Student: The target is the chromosome segregation protein ParM from Pectobacteriaceae. Its site mixes greasy helical side chains with positive charges and a polar loop. How can one small protein suit them all?

Target sequence: MRISKNQRNVLFLLYAIEQKKGHQHFVTATALFSMISRNRSTTLYTNHLRTSCHTLHKNGFFEQYRDEQLKLSYALTEQGRLAALTIYNETAKNPS

Starting minibinder, 63 residues: MTEEEFRALSEPDRLLLLMARETLNGHIDDFVRAVRRGDREEAREAYLAILIAKRHFQDILRN

This is the structural model for those sequences.
């Protein structure tokens, strides 16, 4: 399955946060989107990120959690963690 | 930050700082562009985006 640039960015961010925390960590969609670089500043870009997270969840890479206020949060599944590790290793091989 | 200071960071900290720099630079570029166009609402939104992103990265990097 081809993983888009947006999907790679969200996977990589969740992976870095999880490594920092030392355990699975749920990040709200609002925080996640604020922390991802933008190639274009628009509502359209935010919709692309939202779609990327939905697809990653549908395909088993993300767990999804809604709190009492129905705020959406995401964390890596084991499958998502493995995918993020692959991206990390690719980045470490070609640093810069 | 110096190159030596950056190399002394943990791998997760380095990754998060690189992502933070990329995101904040993007928002700063948006802000500068909005100011040049005289679009006060767009400039305000870009400025808020800088603050919000900075806060989230700081919260994660703190622990």
């Amino acid at each position: 399955m081809r993983i888009s640039k947006n999907q790679r960015n969200v996977l990589f961010l969740l992976y870095a946060i999880e490594q920092k925390k030392g355990h699975q960590h749920f990040v709200t969609a609002t925080a996640l989107f604020s922390m991802i670089s933008r190639n274009r500043s628009t509502t359209l870009y935010t919709n692309h990120l939202r779609t990327s997270c939905h697809t990653l969840h549908k395909n088993g890479f993300f767990e999804q959690y809604r709190d009492e206020q129905l705020k959406l949060s995401y964390a890596l599944t084991e499958q998502g963690r493995l995918a993020a590790l692959t991206i990390y290793n690719e980045t470490a091989k070609n640093p810069s | 930050m110096t190159e030596e200071e950056f190399r002394a960071l943990s791998e997760p900290d380095r990754l998060l700082l690189l992502m933070a720099r990329e995101t904040l630079n993007g928002h700063i570029d948006d802000f500068v562009r909005a100011v040049r166009r005289g679009d006060r609402e767009e400039a305000r939104e870009a400025y808020l985006a800088i603050l919000i992103a900075k806060r989230h990265f700081q919260d994660i990097l703190r622990n």

Tutor: Each variant is compared with the working design, the best so far. All structures and binding outcomes here are computed, and none has been measured.

Student: Binder Thr23, in helix 2, rests against target Met35 and hydrogen-bonds to its backbone. Is T23V harmful or helpful?

Tutor: Very harmful, the prediction says. No reliable pose emerges. Valine has threonine's shape without its hydroxyl, so that hydrogen bond probably matters.

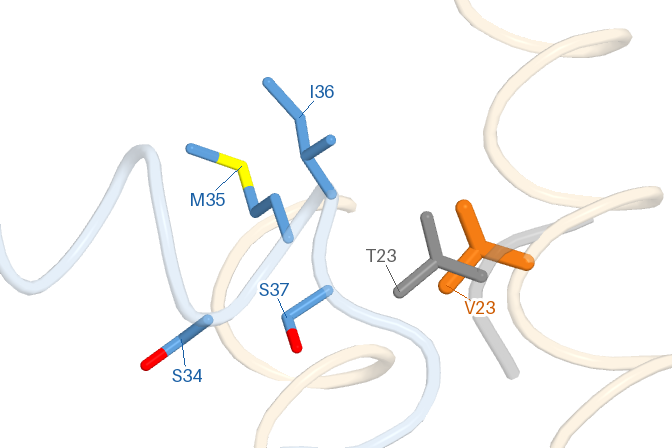
T23V beside target Ser34 to Ser37, with the old side chain gray, the new orange and target residues blue. Each close-up shows one of several predicted models, with close polar atoms joined by dashes; the discussion ignores those that don't recur across predictions.

Student: Binder Gly26, in helix 2, has no stable contact. Does G26A strengthen binding?

Tutor: No, predicted binding stays about the same. Alanine only grazes target Arg38, and glycine stays.

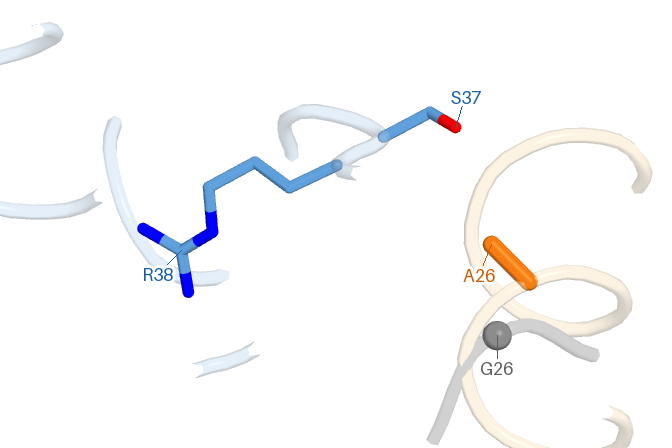
G26A near target Ser37 and Arg38.

Student: In the binder's helix 2, Asp13 forms a salt bridge with target Lys20, while Glu22 lacks a partner. Its helix 3 Ile52 brushes target Ser34. Do D13S, E22S and I52L improve affinity?

Tutor: Yes, predicted affinity is better, and all three join the working design. Ser22 hydrogen-bonds to target Arg38, and Leu52 settles against target Ser34. These gains may outweigh Ser13 merely skimming target Lys20, but no edit can be credited alone.

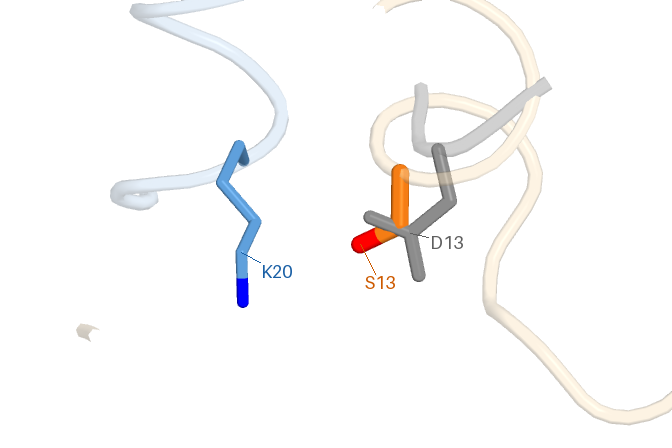
D13S beside target Lys20.

Student: Binder Gly26 now grazes target Arg38, and binder Asp30, in helix 2, hydrogen-bonds to target Arg40's backbone. Binder His56, in helix 3, meets target Ala31, Ser34 and Met35. Where does the G26E, D30L, H56V variant stand?

Tutor: Far behind the working design in predicted binding. It has no convincing pose. Leucine and valine cannot replace side-chain hydrogen bonds, though the glutamate could also be responsible.

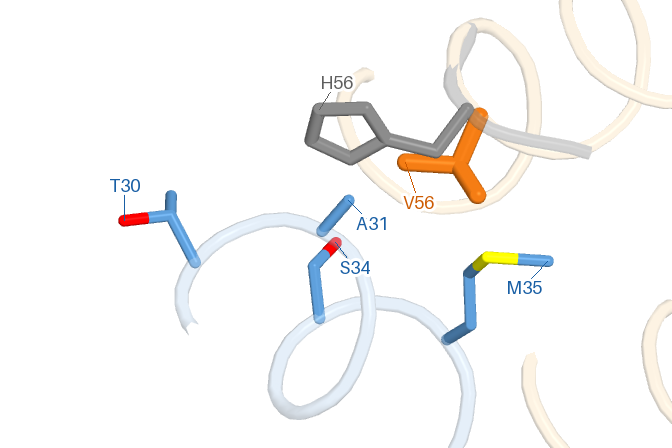
H56V laid onto the earlier pose, near target Thr30, Ala31, Ser34 and Met35.

Student: Is D30N alone, changing that partner of target Arg40, harmful or helpful?

Tutor: Very harmful, as modelled. No dependable pose remains. Asparagine is similar in size but neutral, suggesting that this arginine-bearing stretch favors a carboxylate.

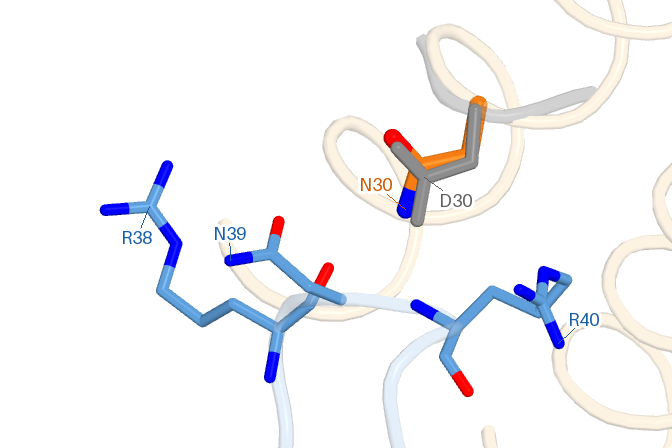
D30N laid onto the earlier pose, near target Arg38, Asn39 and Arg40.

Student: Binder Leu15, in helix 2, lies against target Phe12. Does L15V strengthen binding?

Tutor: Yes, predicted binding strengthens, and the edit is kept. Valine touches both Phe12 and Tyr88 of the target, while binder Ser13 gains a hydrogen bond to target Lys20. The shorter side chain may let the helix sit more snugly.

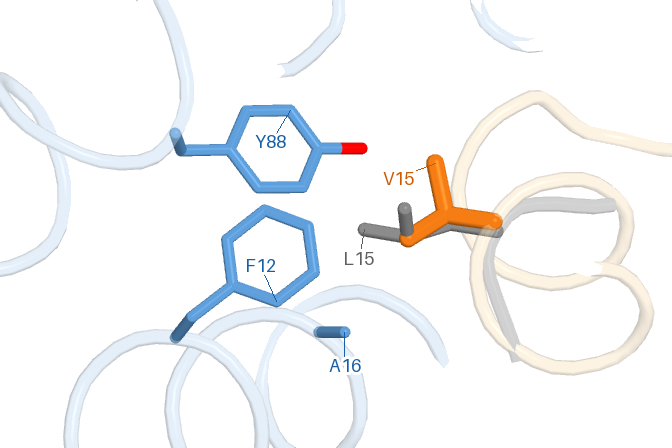
L15V among target Phe12, Ala16 and Tyr88.

Student: Binder Glu45, in helix 3, makes no lasting contact. Does E45R improve affinity?

Tutor: No, predicted affinity is far poorer. Arginine finds no partner either, the pose shifts, and binder Asp30 loses its bond to target Arg40. Repulsion between the arginines is a plausible cause.

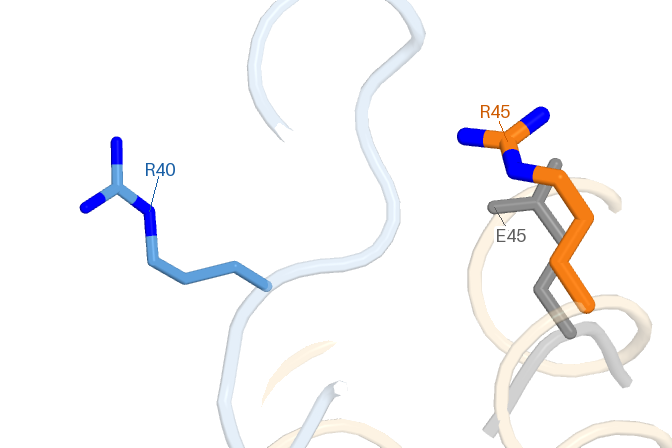
E45R near target Arg40.

Student: Binder Ser13 bonds to target Lys20, binder Val15 touches target Phe12 and Tyr88, and binder Glu42, in helix 3, brushes target Arg40. Where do S13G, V15A and E42G leave us?

Tutor: Far behind, computationally. Neither glycine holds a contact, and alanine retains only target Tyr88. Lost packing and helices loosened by glycine could both contribute.

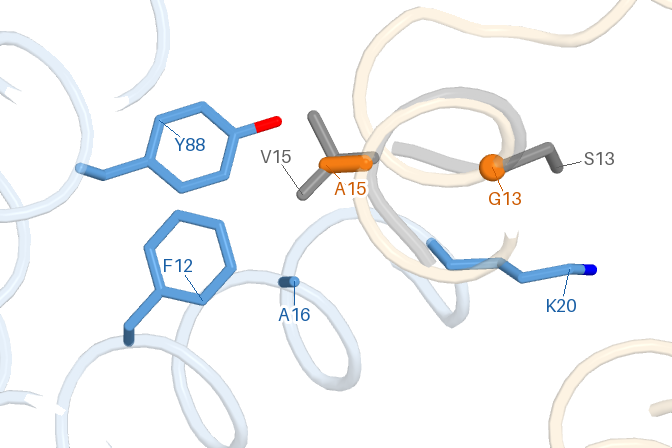
V15A and S13G near target Phe12, Ala16, Lys20 and Tyr88.

Student: Along the binder's helix 3, Glu42 skims target Arg40, Phe57 presses on target Met35, and Leu61 has a backbone hydrogen bond with target Lys20. Are E42Q, F57Y and L61Y harmful or helpful?

Tutor: Together, very harmful in the prediction. Tyr57 adds a bond to target Met35's backbone and Tyr61 leans on target Lys20, but Gln42 is unengaged and binder His27 loses its backbone bond with target Arg38. The bulkier side chains may disturb the fit along the loop.

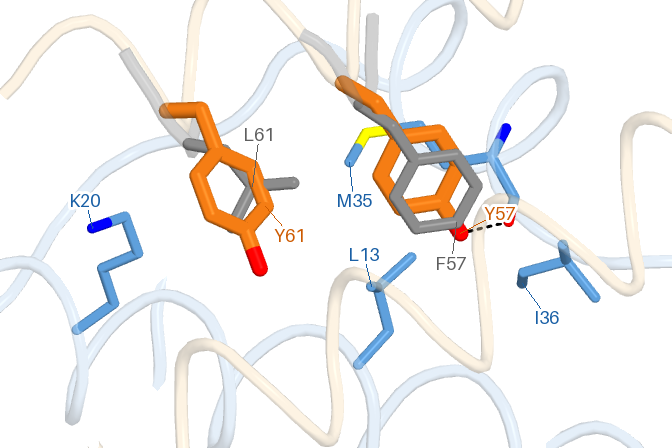
F57Y and L61Y near target Leu13, Lys20, Met35 and Ile36.

Student: Binder Ser22 now only grazes target Arg38, binder Asp30 holds target Asn39 and Arg40, and binder Ile60, in helix 3, nestles among target Ile17, Lys21 and Met35. Do S22T, D30H and I60M strengthen binding?

Tutor: No, predicted binding is much weaker. The binder cannot be placed confidently. Given D30N, losing the carboxylate is a likely contributor, though the other edits may hurt too.

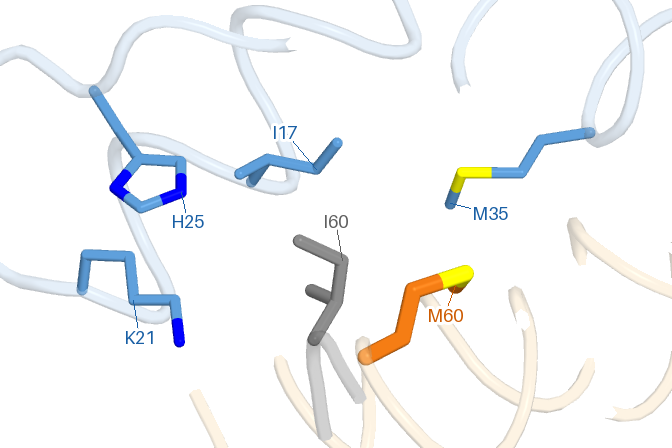
I60M laid onto the earlier pose, among target Ile17, Lys21, His25 and Met35.

Student: Binder Gly26 now lightly touches target Arg38 and Asn39. Does G26A improve affinity in this working design?

Tutor: No, computed affinity is poorer. Alanine still brushes target Arg38, but binder His27 loses its bonds to target Ser37 and Arg38, and binder Asp30 leaves target Asn39. A methyl group tolerated earlier may now crowd the loop.

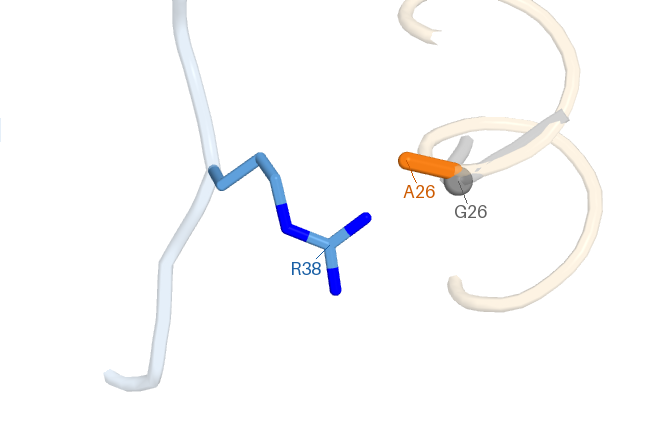
G26A beside target Arg38.

Student: Binder Arg33, in helix 2, has no regular partner. Where does R33E stand?

Tutor: Level with the working design in predicted binding, so it is not kept. Glu33 is also unengaged. Binder Glu45 gains a salt bridge to target Arg40, without evident benefit.

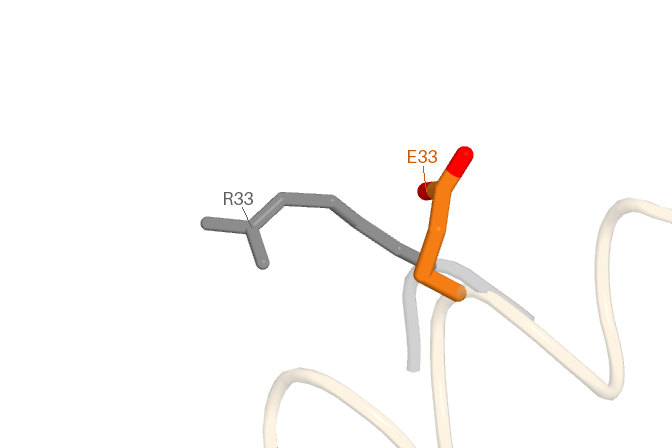
R33E, with no target residue close enough to draw.

Student: Binder Ser13, Thr23 and Asp30 hydrogen-bond to target Lys20, Met35 and Arg40, respectively. Are S13T, T23V and D30N harmful or helpful?

Tutor: Very harmful, by prediction. The binder adopts a different pose, with Val23 against target Tyr88 and the other two unengaged. T23V and D30N each hurt alone, so losing their backbone anchors probably contributes.

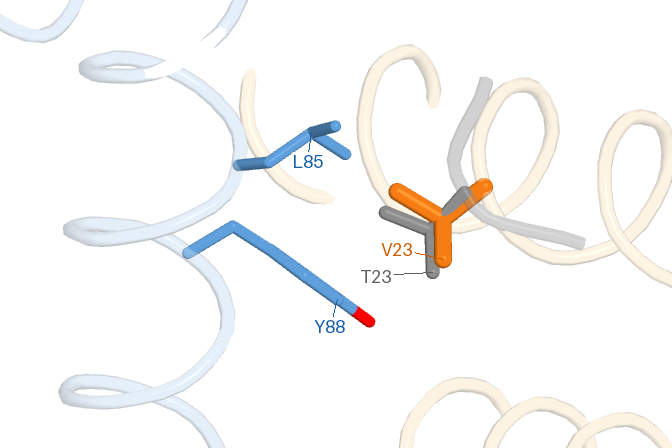
T23V near target Leu85 and Tyr88, with the old binder laid onto the new pose.

Student: Binder Arg7, in helix 1, lacks stable contacts, and binder Glu42 grazes target Arg40. Binder His27, in helix 2, bonds to the backbones of target Ser37 and Arg38. Do R7K, H27N and E42R strengthen binding?

Tutor: No, predicted binding is about unchanged, and none is kept. Asn27 preserves both bonds, suggesting the ring is dispensable. Lys7 stays free and Arg42 meets target Ser41. Binder Asp30 loses its bond to target Arg40, and the contacts don't explain why that is tolerated.

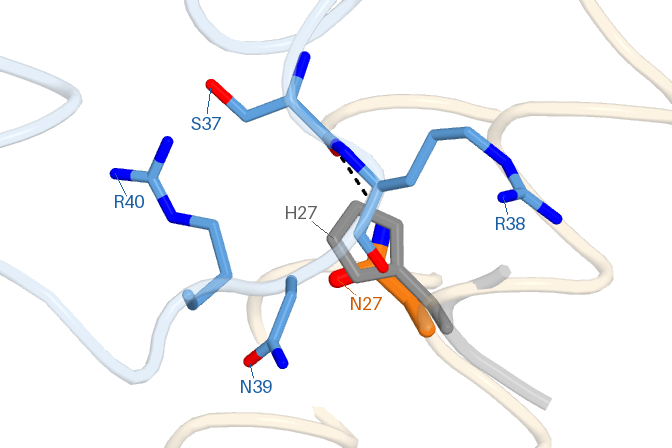
H27N beside target Ser37 to Arg40.

Student: Binder Ser13 and Thr23 bond to target Lys20 and Met35, while binder Gly26 skims the loop. Do S13Q, T23Y and G26Y improve affinity?

Tutor: No, expected affinity is far poorer. No trustworthy pose appears. Two aromatic rings probably overfill the space beside the loop, and threonine's hydroxyl is gone.

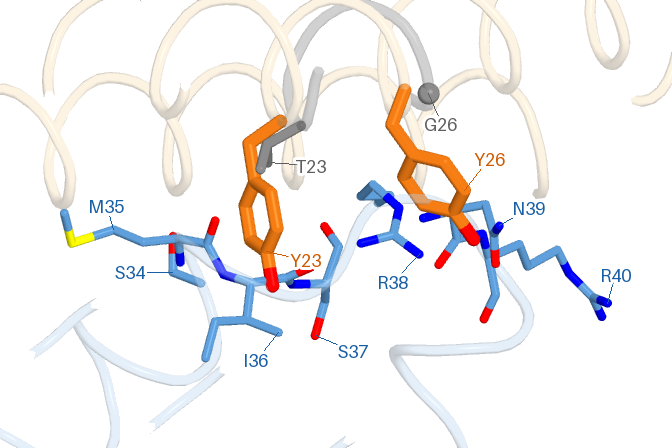
T23Y and G26Y laid onto the earlier pose, along target Ser34 to Arg40.

Student: Binder Leu16, in helix 2, covers target Ala16, Ile17 and Lys20. Binder Ala53, in helix 3, has a backbone bond with target Ser34, and the binder's terminal Asn63 brushes target Lys21. Where does the L16F, A53V, N63H variant stand?

Tutor: Far behind in modelled binding. Phe16 keeps target Ile17 and Lys20, Val53 meets target Met35, and His63 makes a backbone bond with target Lys21. But the pose shifts, separating binder Val15 from target Phe12 and breaking binder Thr23's bond. Added bulk may displace the helices.

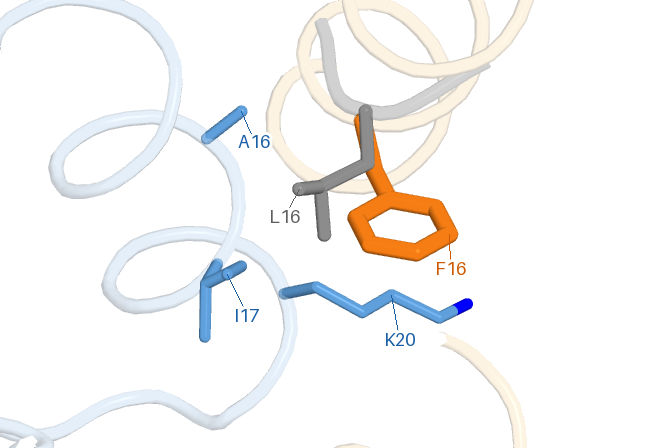
L16F near target Ala16, Ile17 and Lys20, with the old binder laid onto the new pose.

Student: Which design comes out best?

Tutor: The one carrying D13S, L15V, E22S and I52L, predicted to bind far better than the start: MTEEEFRALSEPSRVLLLMARSTLNGHIDDFVRAVRRGDREEAREAYLAILLAKRHFQDILRN

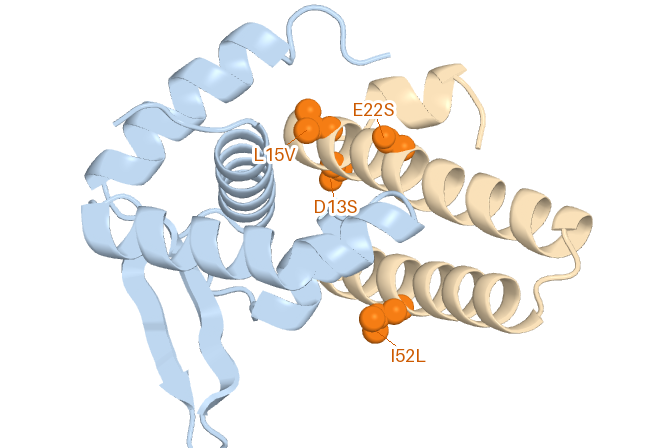
The final complex, with the target pale blue, the binder pale orange and changed side chains as orange spheres.

Student: So what does this target want from a binder?

Tutor: The predictions favor compact hydrophobic packing beside polar anchors. Binder Val15, Leu16 and Met19 cover the target patch around Phe12, Leu13, Ala16 and Tyr88, while binder His56, Phe57 and Ile60 surround target Met35. Binder Leu52 and His56 meet target Ser34, and binder Ser13 bonds to target Lys20.

Along the target's backbone from Met35 to Arg40, they favor a binder with threonine's hydroxyl at 23, glycine at 26, a hydrogen-bonding histidine or asparagine at 27, and aspartate's carboxylate at 30. They disfavor even similarly shaped replacements at 23 and 30, and arginine at 45. Less certainly, since those edits come in groups, they also disfavor larger aromatics in the interface or trimming positions 13 and 15 further.